# Editing a nanobody against a uracil-DNA glycosylase-like protein

The target is a uracil-DNA glycosylase-like domain-containing protein, possibly just one domain of it: MSIQYIINKIKQDERNIEYKKRNIPPILQVSKSAKILIIGQAPGKKVEETLIPFNDKSGETLISWMGIDKDIFYSNKIAILPMDFYYPGKAKTGDLPPRKFIAEEYHRPILDELDNIELTILVGKYSTDYYLKGRKKKNLTETVRCFDEYLPEYFPIVHPSPLNFRWQAKNPWFLKEVVPVLKKNVCEILEN

The starting binder is a 124-residue nanobody: QVQLVESGGGLVQPGGSLRLSCAASGFISNIGSMNWVRQPPGKGLEWVSGIILNLFSDVYADSVEGRFTIIRDNDKKMVYLQMTSLKTEDTAVYYCAKDSNNRLGPKKLDFDHEGQGTQVTVSS

Predicted structure:
């Protein structure tokens, strides 16, 4: 089953009809040759407007944490598979959560086409809860602090949103101790 | 320097099928779109189909929808145009073209890179 065929099935899903009416396609990035997979939360409003995954401030931060440049981030070496392929809209604070059916029904078919993944980076609570079910710690902070227990398969991180500034102030170990290891793992995989 | 090379054109009878290939050489960003445009004899360029590369989102001109399929091979830097139920009015030189912009549709006739074209002739 081709990746394009699966993406066309997502486009035709009736639960996505309002996006189809606005000519908004599913927003992801996949390649059979990808070595690193990023499981994101969902496209934001700017990403919906440009149709470029992570084309916002959060994406700039993530690229920096990975220690790569934009040409590599958008290359065939990197896959991006969010928990929802569409911008879910605004809540009172931040964005609405990703819809559950997207990952439940569409992640497996796509993952079955990605045979070369050496590391899966889990961005934020929704991806971590989904992929580390039964293995996660008490909360996202503790799961991220214990990131080395999930290697080499998974690397959980906090969402790179600018709105996380207070969390980062309280948890300086993240940038000092976790991000350098992420950079090292990403660098080693991409140098092969 | 990016170079795009089309192939797979030829002579085919009405109702027949043909598959065009577009190969990219050099660095080409996965951001943006790959397009097929055609130039019928004695006429200007006509947009046929396009695909947003990273999203695999394909769009077709009304005149070819249901008959043509644009296909991207992500790993080989290849895009194809599978043509079926060909008509004499499909006779044209077919070009593949790359743009950094994700906008698609019949008004999309300006591109960053274009190939040299491949001739498709549909004749009984």
């Amino acid at each position: 089953m081709s990746i394009q065929y699966i993406i066309n099935k997502i486009k035709q899903d009736e639960r996505n009809i309002e996006y189809k009416k606005r000519n908004i396609p599913p927003i992801l990035q996949v390649s059979k040759s990808a070595k690193i997979l990023i499981i994101g939360q969902a496209p934001g409003k700017k990403v919906e407007e440009t149709l470029i995954p992570f084309n916002d401030k959060s994406g700039e931060t993530l690229i920096s944490w990975m220690g790569i440049d934009k040409d590599i981030f958008y290359s065939n070496k990197i896959a991006i598979l969010p928990m929802d392929f569409y911008y879910p809209g605004k809540a009172k604070t931040g964005d609405l959560p990703p819809r559950k059916f997207i990952a439940e029904e569409y992640h497996r078919p796509i993952l079955d086409e990605l045979d070369n993944i050496e590391l899966t980076i889990l961005v934020g609570k929704y991806s971590t809860d989904y992929y580390l079910k039964g293995r996660k710690k008490k909360n996202l902070t503790e799961t991220v602090r214990c990131f080395d227990e999930y290697l080499p398969e998974y690397f959980p991180i906090v969402h790179p949103s600018p709105l996380n500034f207070r969390w980062q102030a309280k948890n300086p170990w993240f940038l000092k101790e976790v991000v350098p290891v992420l950079k090292k793992n990403v660098c080693e995989i991409l140098e092969n | 320097q990016v170079q795009l090379v089309e192939s797979g054109g030829g002579l085919v009878q009405p109702g027949g099928s043909l598959r065009l290939s577009c190969a990219a050489s050099g660095f080409i960003s996965n951001i943006g779109s790959m397009n097929w445009v055609r130039q019928p004899p004695g006429k200007g360029l006509e947009w046929v189909s396009g695909i947003i590369l990273n999203l695999f989102s394909d769009v077709y001109a009304d005149s070819v929808e249901g008959r043509f399929t644009i296909i991207r091979d992500n790993d080989k830097k290849m895009v194809y145009l599978q043509m079926t139920s060909l008509k004499t009015e499909d006779t044209a030189v077919y070009y593949c073209a790359k743009d950094s912009n994700n906008r698609l549709g019949p008004k999309k006739l300006d591109f960053d890179h274009e190939g040299q074209g491949t001739q498709v002739t549909v004749s009984s």

Numbering runs sequentially along each chain, without an antibody scheme. Every structure and binding outcome here is computed rather than measured.

The site combines target helix residues, including Ile3, Gln4, Ile7, Lys11 and Tyr74, with loops around Pro25 to Ser33, Leu51 to Pro53 and Asn76. Initially, binder Phe56 lies against the target's N-terminal helix, binder Leu55 and Ile31 make further nonpolar contacts, and binder Asp58 forms a salt bridge with target Lys11. Each trial edits the running best, beginning with this design.

## Trial 1

With isoleucine 31 to glutamine and leucine 55 to glutamate applied, predicted binding is greatly reduced. Binder Ile31 rests on target Ile52 and Tyr74, and binder Leu55 on target Pro25, Ile27, Leu28 and Leu51. The variant cannot be placed reliably, perhaps because polar groups are costly to bury there.

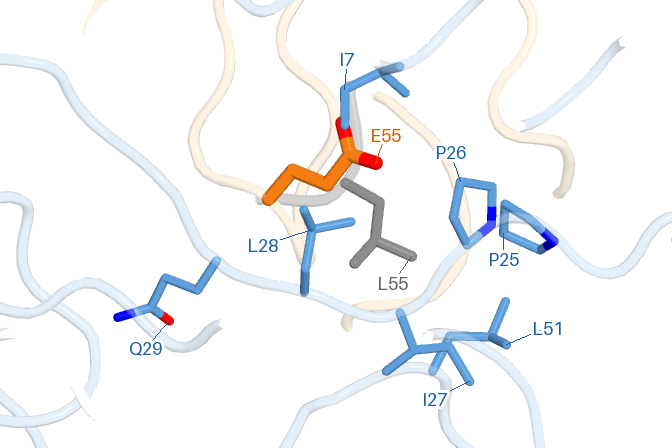
Leucine 55 to glutamate near target Pro25, Leu28 and Leu51, with the old side chain gray, the new one orange and target residues blue. Throughout, dashed lines are the polar contacts of just the one model drawn; the discussion ignores those that don't recur across predictions.

## Trial 2

For phenylalanine 56 to aspartate and lysine 108 to arginine, the predicted binding outlook is strongly negative. No dependable complex emerges. Binder Phe56 covers target Ile3, Gln4 and Ile7, while binder Lys108 has no stable contact, so trading the ring for a charge is the likelier cause.

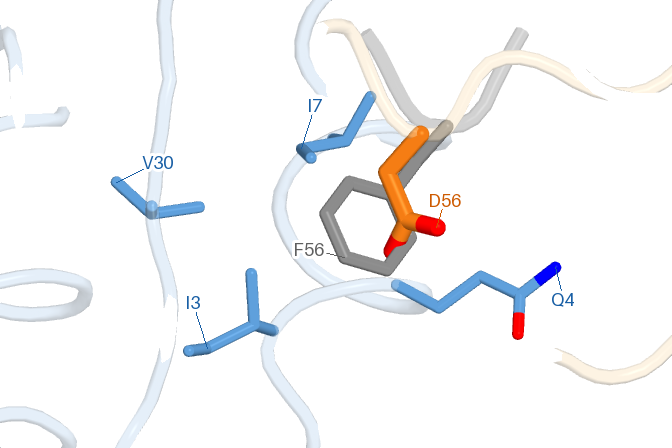
Phenylalanine 56 to aspartate beside target Ile3, Gln4, Ile7 and Val30.

## Trial 3

Asparagine 30 to leucine with phenylalanine 56 to aspartate gives a loss in predicted affinity. Binder Asn30 hydrogen-bonds to target Asn76 and the Tyr74 backbone, but the variant's placement is uncertain. Suspicion of binder Asp56 grows, though neither trial tests it alone.

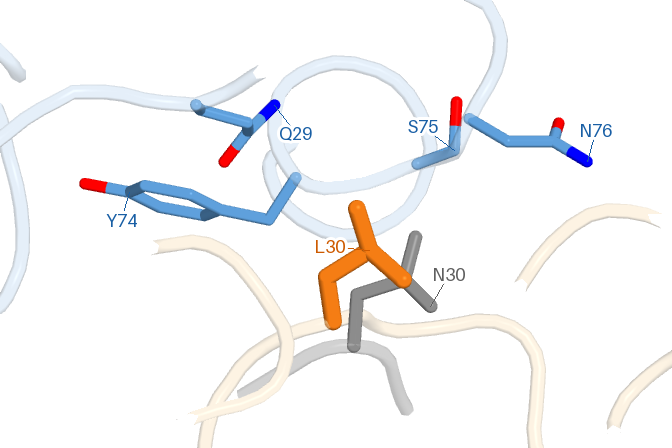
Asparagine 30 to leucine among target Gln29, Tyr74, Ser75 and Asn76.

## Trial 4

The edits are isoleucine 31 to tryptophan and asparagine 54 to valine. Computed verdict: a large loss. No convincing binding mode remains. Tryptophan may crowd target Ile52 and Tyr74, while valine may disturb the binder loop where it meets target Gln29.

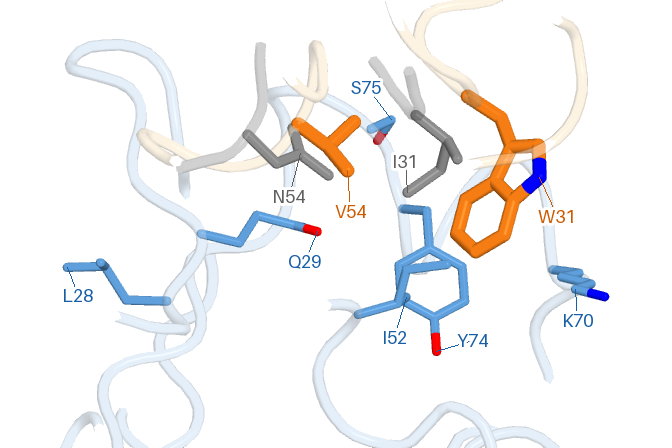
Asparagine 54 to valine and isoleucine 31 to tryptophan near target Gln29, Ile52 and Tyr74.

## Trial 5

For this binder, serine 33 to threonine plus phenylalanine 56 to tyrosine helps predicted binding. Binder Tyr56 keeps the ring's helix contacts and adds a hydrogen bond to the target Val30 backbone, a plausible source of the gain, since binder position 33 makes no lasting contact either way. Binder Asn102 gains contact with target Ile52, while binder Leu55 loses target Pro25. Both edits carry forward.

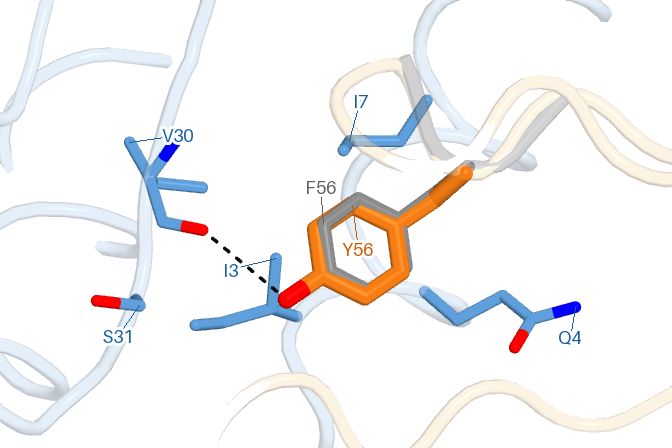
Phenylalanine 56 to tyrosine beside target Ile3, Gln4, Ile7 and Val30.

## Trial 6

The variant with phenylalanine 27 to glycine, asparagine 54 to aspartate and tyrosine 56 to arginine is predicted to perform far worse than the running best. It has no trustworthy placement. Binder Phe27 and Asn54 offer little direct contact, so charged arginine facing target Ile3 and Ile7 is a reasonable suspect.

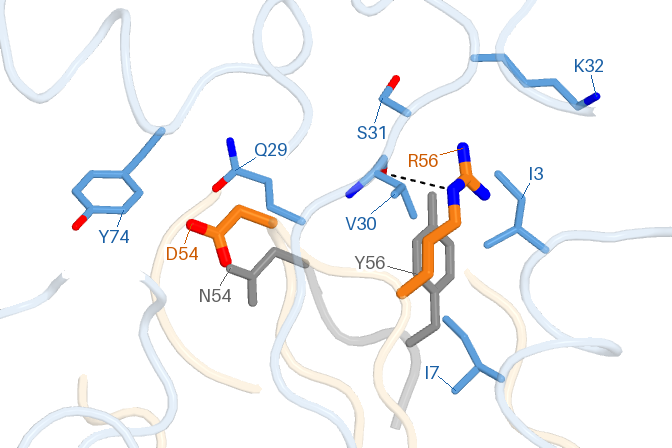
Tyrosine 56 to arginine and asparagine 54 to aspartate near target Ile3, Ile7 and Gln29.

## Trial 7

With aspartate 58 to glutamate and asparagine 102 to tyrosine applied, modelled binding drops sharply. Binder Asp58 pairs with target Lys11, and binder Asn102 hydrogen-bonds to the target Leu51 backbone. The complex becomes uncertain, possibly because longer side chains upset those geometries even with charge conserved.

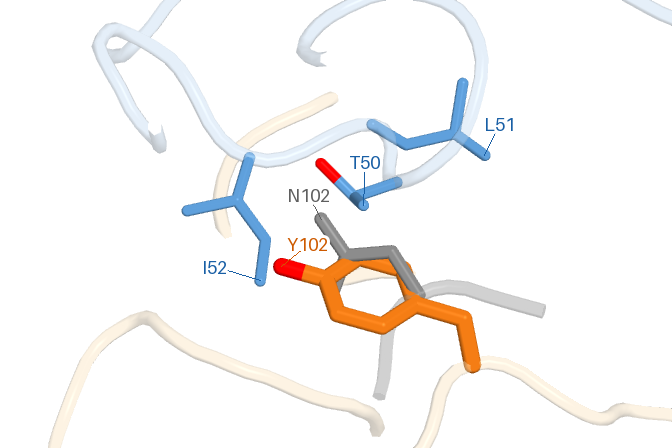
Asparagine 102 to tyrosine beside target Thr50, Leu51 and Ile52.

## Trial 8

For isoleucine 31 to phenylalanine and leucine 55 to valine, the computed outlook is strongly negative. Both remain hydrophobic, yet no reliable fit appears. Shape may matter: phenylalanine could crowd target Ile52 and Tyr74, and valine could fall short of target Ile27.

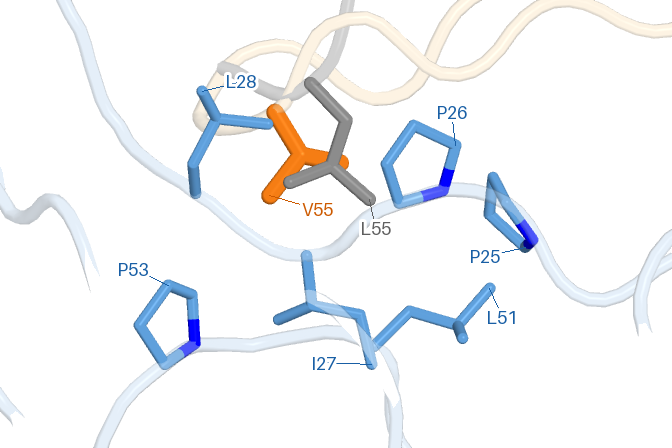
Leucine 55 to valine near target Pro25, Ile27, Leu28 and Leu51.

## Trial 9

Phenylalanine 27 to valine with serine 57 to methionine gives a large loss in predicted affinity. The binding mode is unresolved. Binder Ser57 sits against target Pro25, where methionine may lack room; binder Phe27 has no consistent target contact but might support its own loop.

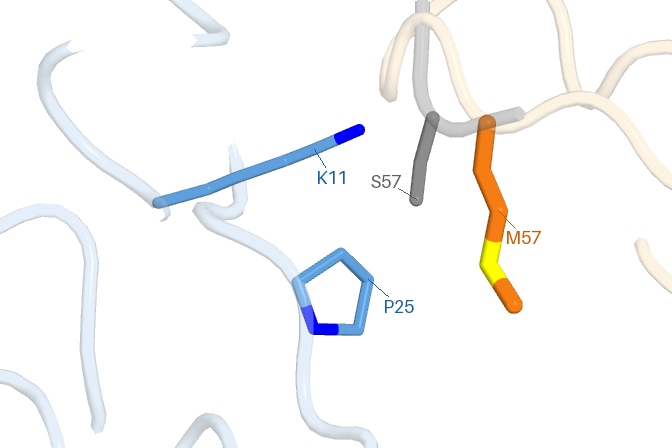
Serine 57 to methionine near target Lys11 and Pro25.

## Trial 10

The edits are asparagine 54 to tryptophan and tyrosine 56 to leucine. Computed verdict: about neutral. Where binder Asn54 only grazes the surface, tryptophan lies against target Leu51, Ile52 and Pro53 and hydrogen-bonds to the Leu51 backbone. Binder Leu56 retains the helix contacts but lacks the bond to target Val30, and binder Ile31 and Asn102 lose target Ile52. Gains and losses may cancel, and neither edit is kept.

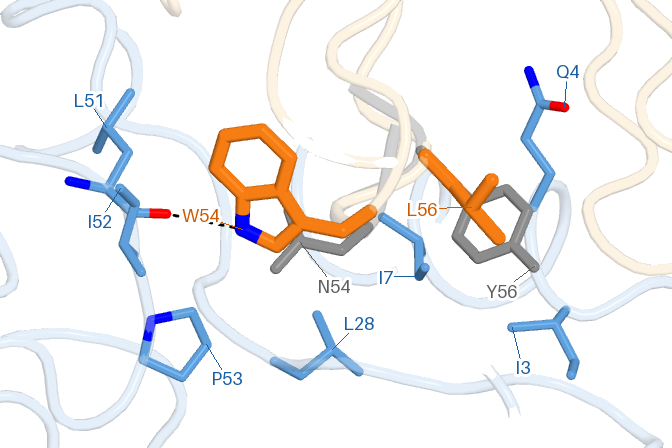
Tyrosine 56 to leucine and asparagine 54 to tryptophan near target Ile3, Ile7, Leu51 and Pro53.

## Trial 11

For this binder, asparagine 30 to leucine plus tyrosine 56 to phenylalanine improves predicted binding. Binder Leu30 gives up the hydrogen bond to target Asn76 but nestles against target Gln29, Tyr74, Ser75 and Asn76, with a backbone bond to Tyr74. Binder Phe56 touches target Val30 without hydrogen-bonding, and binder Asn54 gains a bond to target Gln29. Broader packing may outweigh the lost bonds. Both edits enter the running best.

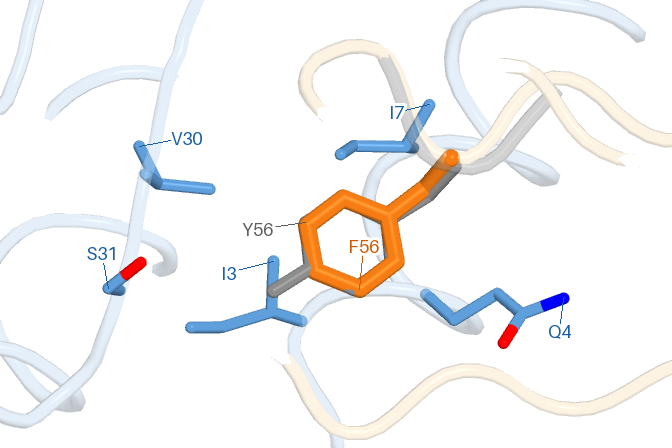
Tyrosine 56 to phenylalanine beside target Ile3, Gln4, Ile7 and Val30.

## Trial 12

The variant with isoleucine 31 to leucine and asparagine 102 to glycine is predicted to fare far worse than the running best. Binder Leu31 still meets target Ile52 and Tyr74 and adds Lys70, but binder Gly102 loses its hold on target Leu51 and Ile52. Backbone bonds from binder Ile70 and Arg72 to target Gln4 also disappear, suggesting a wider shift.

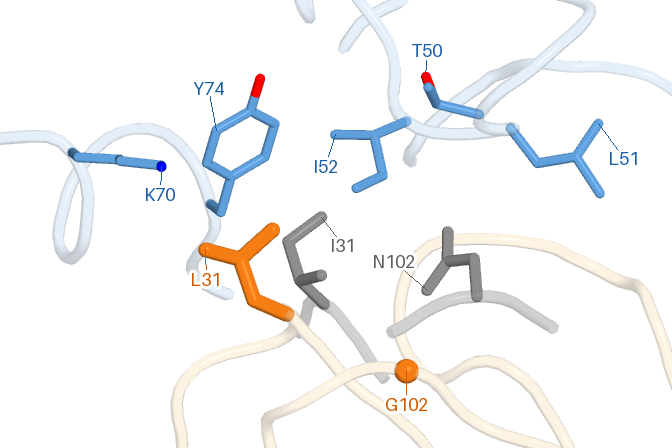
Isoleucine 31 to leucine and asparagine 102 to glycine near target Leu51, Ile52 and Tyr74.

## Trial 13

With isoleucine 28 to histidine, serine 29 to arginine and aspartate 58 to histidine applied, predicted binding is reduced. Binder position 28 stays peripheral, and binder Arg29 gains a salt bridge to target Asp71. That apparently cannot offset the losses, which include the bridge to target Lys11, a residue binder His58 only brushes.

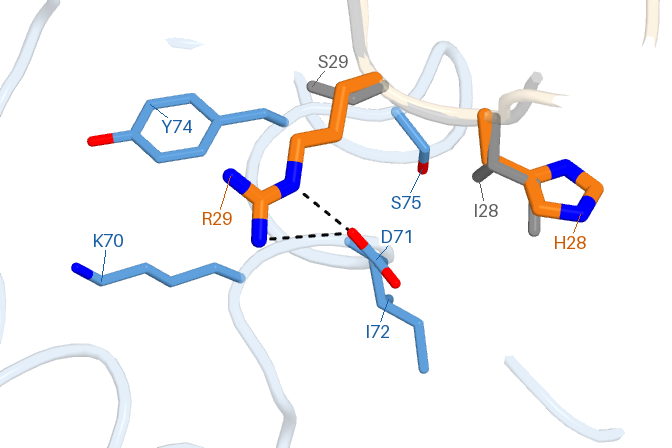
Isoleucine 28 to histidine and serine 29 to arginine near target Lys70, Asp71 and Tyr74.

## Trial 14

For asparagine 54 to tyrosine and phenylalanine 56 to histidine, the modelled outlook is strongly negative. No credible arrangement emerges. Tyrosine may disrupt binder Asn54's bond to target Gln29, and the more polar histidine may suit target Ile3 and Ile7 poorly.

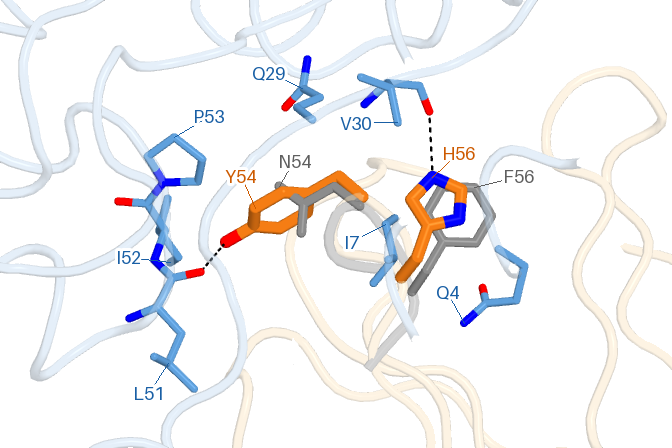
Phenylalanine 56 to histidine and asparagine 54 to tyrosine near target Ile7, Gln29 and Val30.

## Trial 15

Isoleucine 51 to valine, asparagine 54 to histidine and leucine 55 to tyrosine give a large loss in computed affinity. Binder Ile51 scarcely reaches target Gln4, while binder Asn54 and Leu55 meet target Ile27 to Gln29. Adjacent rings might crowd that loop, but the placement is too uncertain to tell.

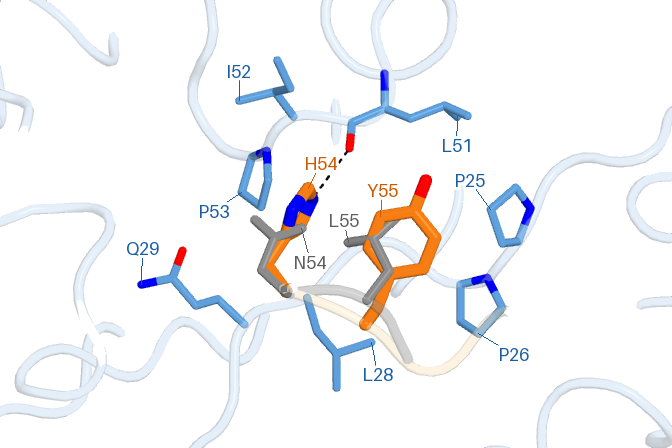
Asparagine 54 to histidine and leucine 55 to tyrosine near target Pro25, Leu28 and Gln29.

## Trial 16

The edits are asparagine 54 to isoleucine and leucine 55 to asparagine. Predicted verdict: roughly neutral. Binder Ile54 loses the hydrogen bond to target Gln29 but adds contact with target Pro53 and a backbone bond to Val30. Binder Asn55 exchanges contact with target Ile27 for a bond to the target Pro26 backbone. Binder Leu30 loses some packing, perhaps balancing the gains. The running best stands.

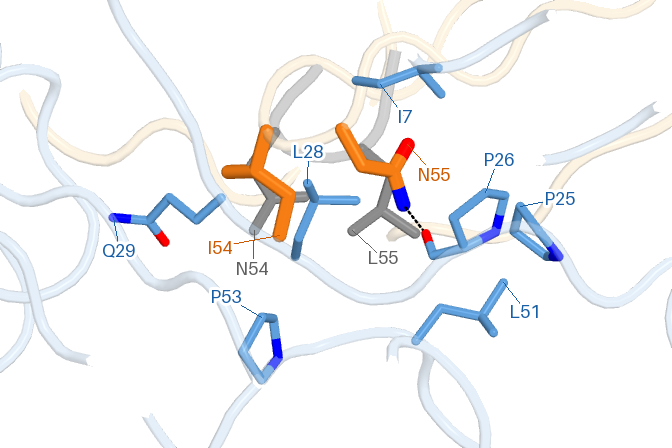
Leucine 55 to asparagine and asparagine 54 to isoleucine near target Pro26, Leu28, Gln29 and Pro53.

## Trial 17

For this binder, combining leucine 30 to asparagine, leucine 55 to asparagine and phenylalanine 56 to tyrosine helps predicted binding. Binder Asn30 trades packing for its earlier bond to target Asn76. Binder Asn55 bonds to the target Pro26 backbone while still touching Leu28, and binder Tyr56 and Asn54 both bond to the target Val30 backbone. Binder Ser57 also bonds to target Lys11. This network plausibly explains the gain, and all three edits are kept.

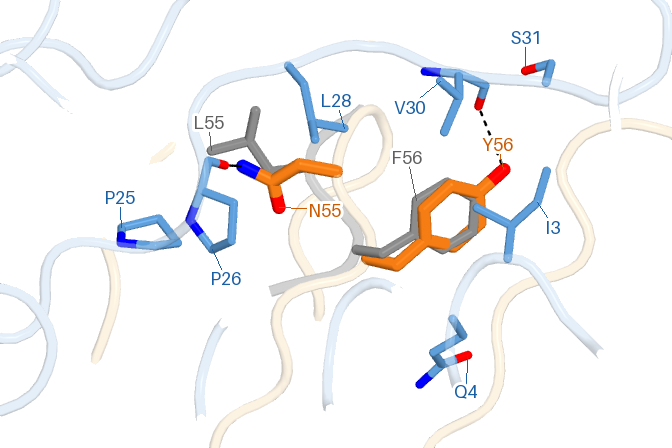
Phenylalanine 56 to tyrosine and leucine 55 to asparagine near target Ile3, Pro26, Leu28 and Val30.

## Trial 18

The variant with asparagine 30 to tryptophan and asparagine 54 to proline is predicted to perform far worse than the running best. Binder Trp30 retains the backbone bond to target Tyr74 but loses the bond to Asn76. Binder Pro54 touches target Gln29 and Pro53 but loses the backbone bond to target Val30, possibly because proline constrains the loop and lacks an amide hydrogen. Backbone bonds from binder Arg72 and Asn74 to target Gln4 and Asn76 also go.

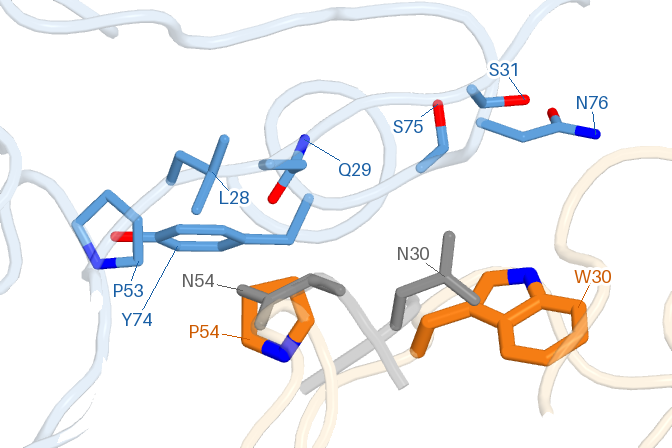
Asparagine 30 to tryptophan and asparagine 54 to proline near target Gln29, Pro53, Tyr74 and Asn76.

## What this target wants

The overall best comes from trial 17: QVQLVESGGGLVQPGGSLRLSCAASGFISNIGTMNWVRQPPGKGLEWVSGIILNNYSDVYADSVEGRFTIIRDNDKKMVYLQMTSLKTEDTAVYYCAKDSNNRLGPKKLDFDHEGQGTQVTVSS

Its net edits are serine 33 to threonine, leucine 55 to asparagine and phenylalanine 56 to tyrosine. It is predicted to bind far better than the start, with a confidently modelled interface.

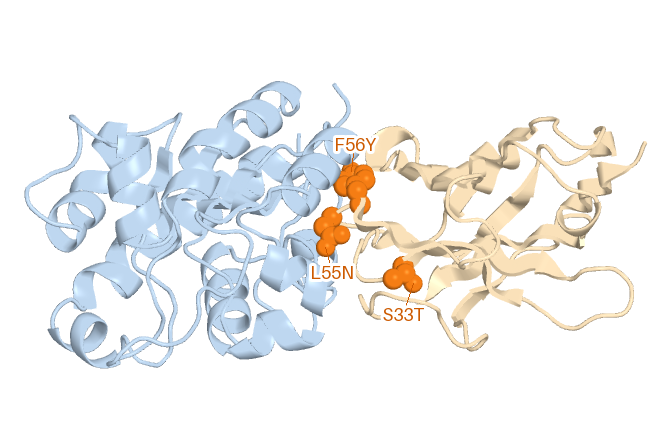
The final complex, with the target pale blue, the binder pale orange and side chains that differ from the start as orange spheres.

The predictions favor a largely nonpolar side chain at binder position 56, against target Ile3, Gln4 and Ile7. Tyrosine also hydrogen-bonds to the target Val30 backbone, though phenylalanine appears in an improved design too.

At binder position 55 they favor asparagine, which bonds to the target Pro26 backbone. It is the only difference between the final design and the lower-ranked trial 5 design, making it the best-isolated preference. Binder position 30 accepts asparagine or leucine depending on context, and position 54 keeps asparagine, with tryptophan and isoleucine tolerated in particular pairings.

The predictions also favor retaining binder Ile31 against target Ile52 and Tyr74, small binder Ser57 and acidic Asp58 beside target Lys11, and binder Asn102 at the target Leu51 backbone. Every variant changing those fares worse, although always alongside other edits. With the same caveat, they argue against charge or histidine at binder position 56, glutamate, valine or tyrosine at 55, and proline at 54.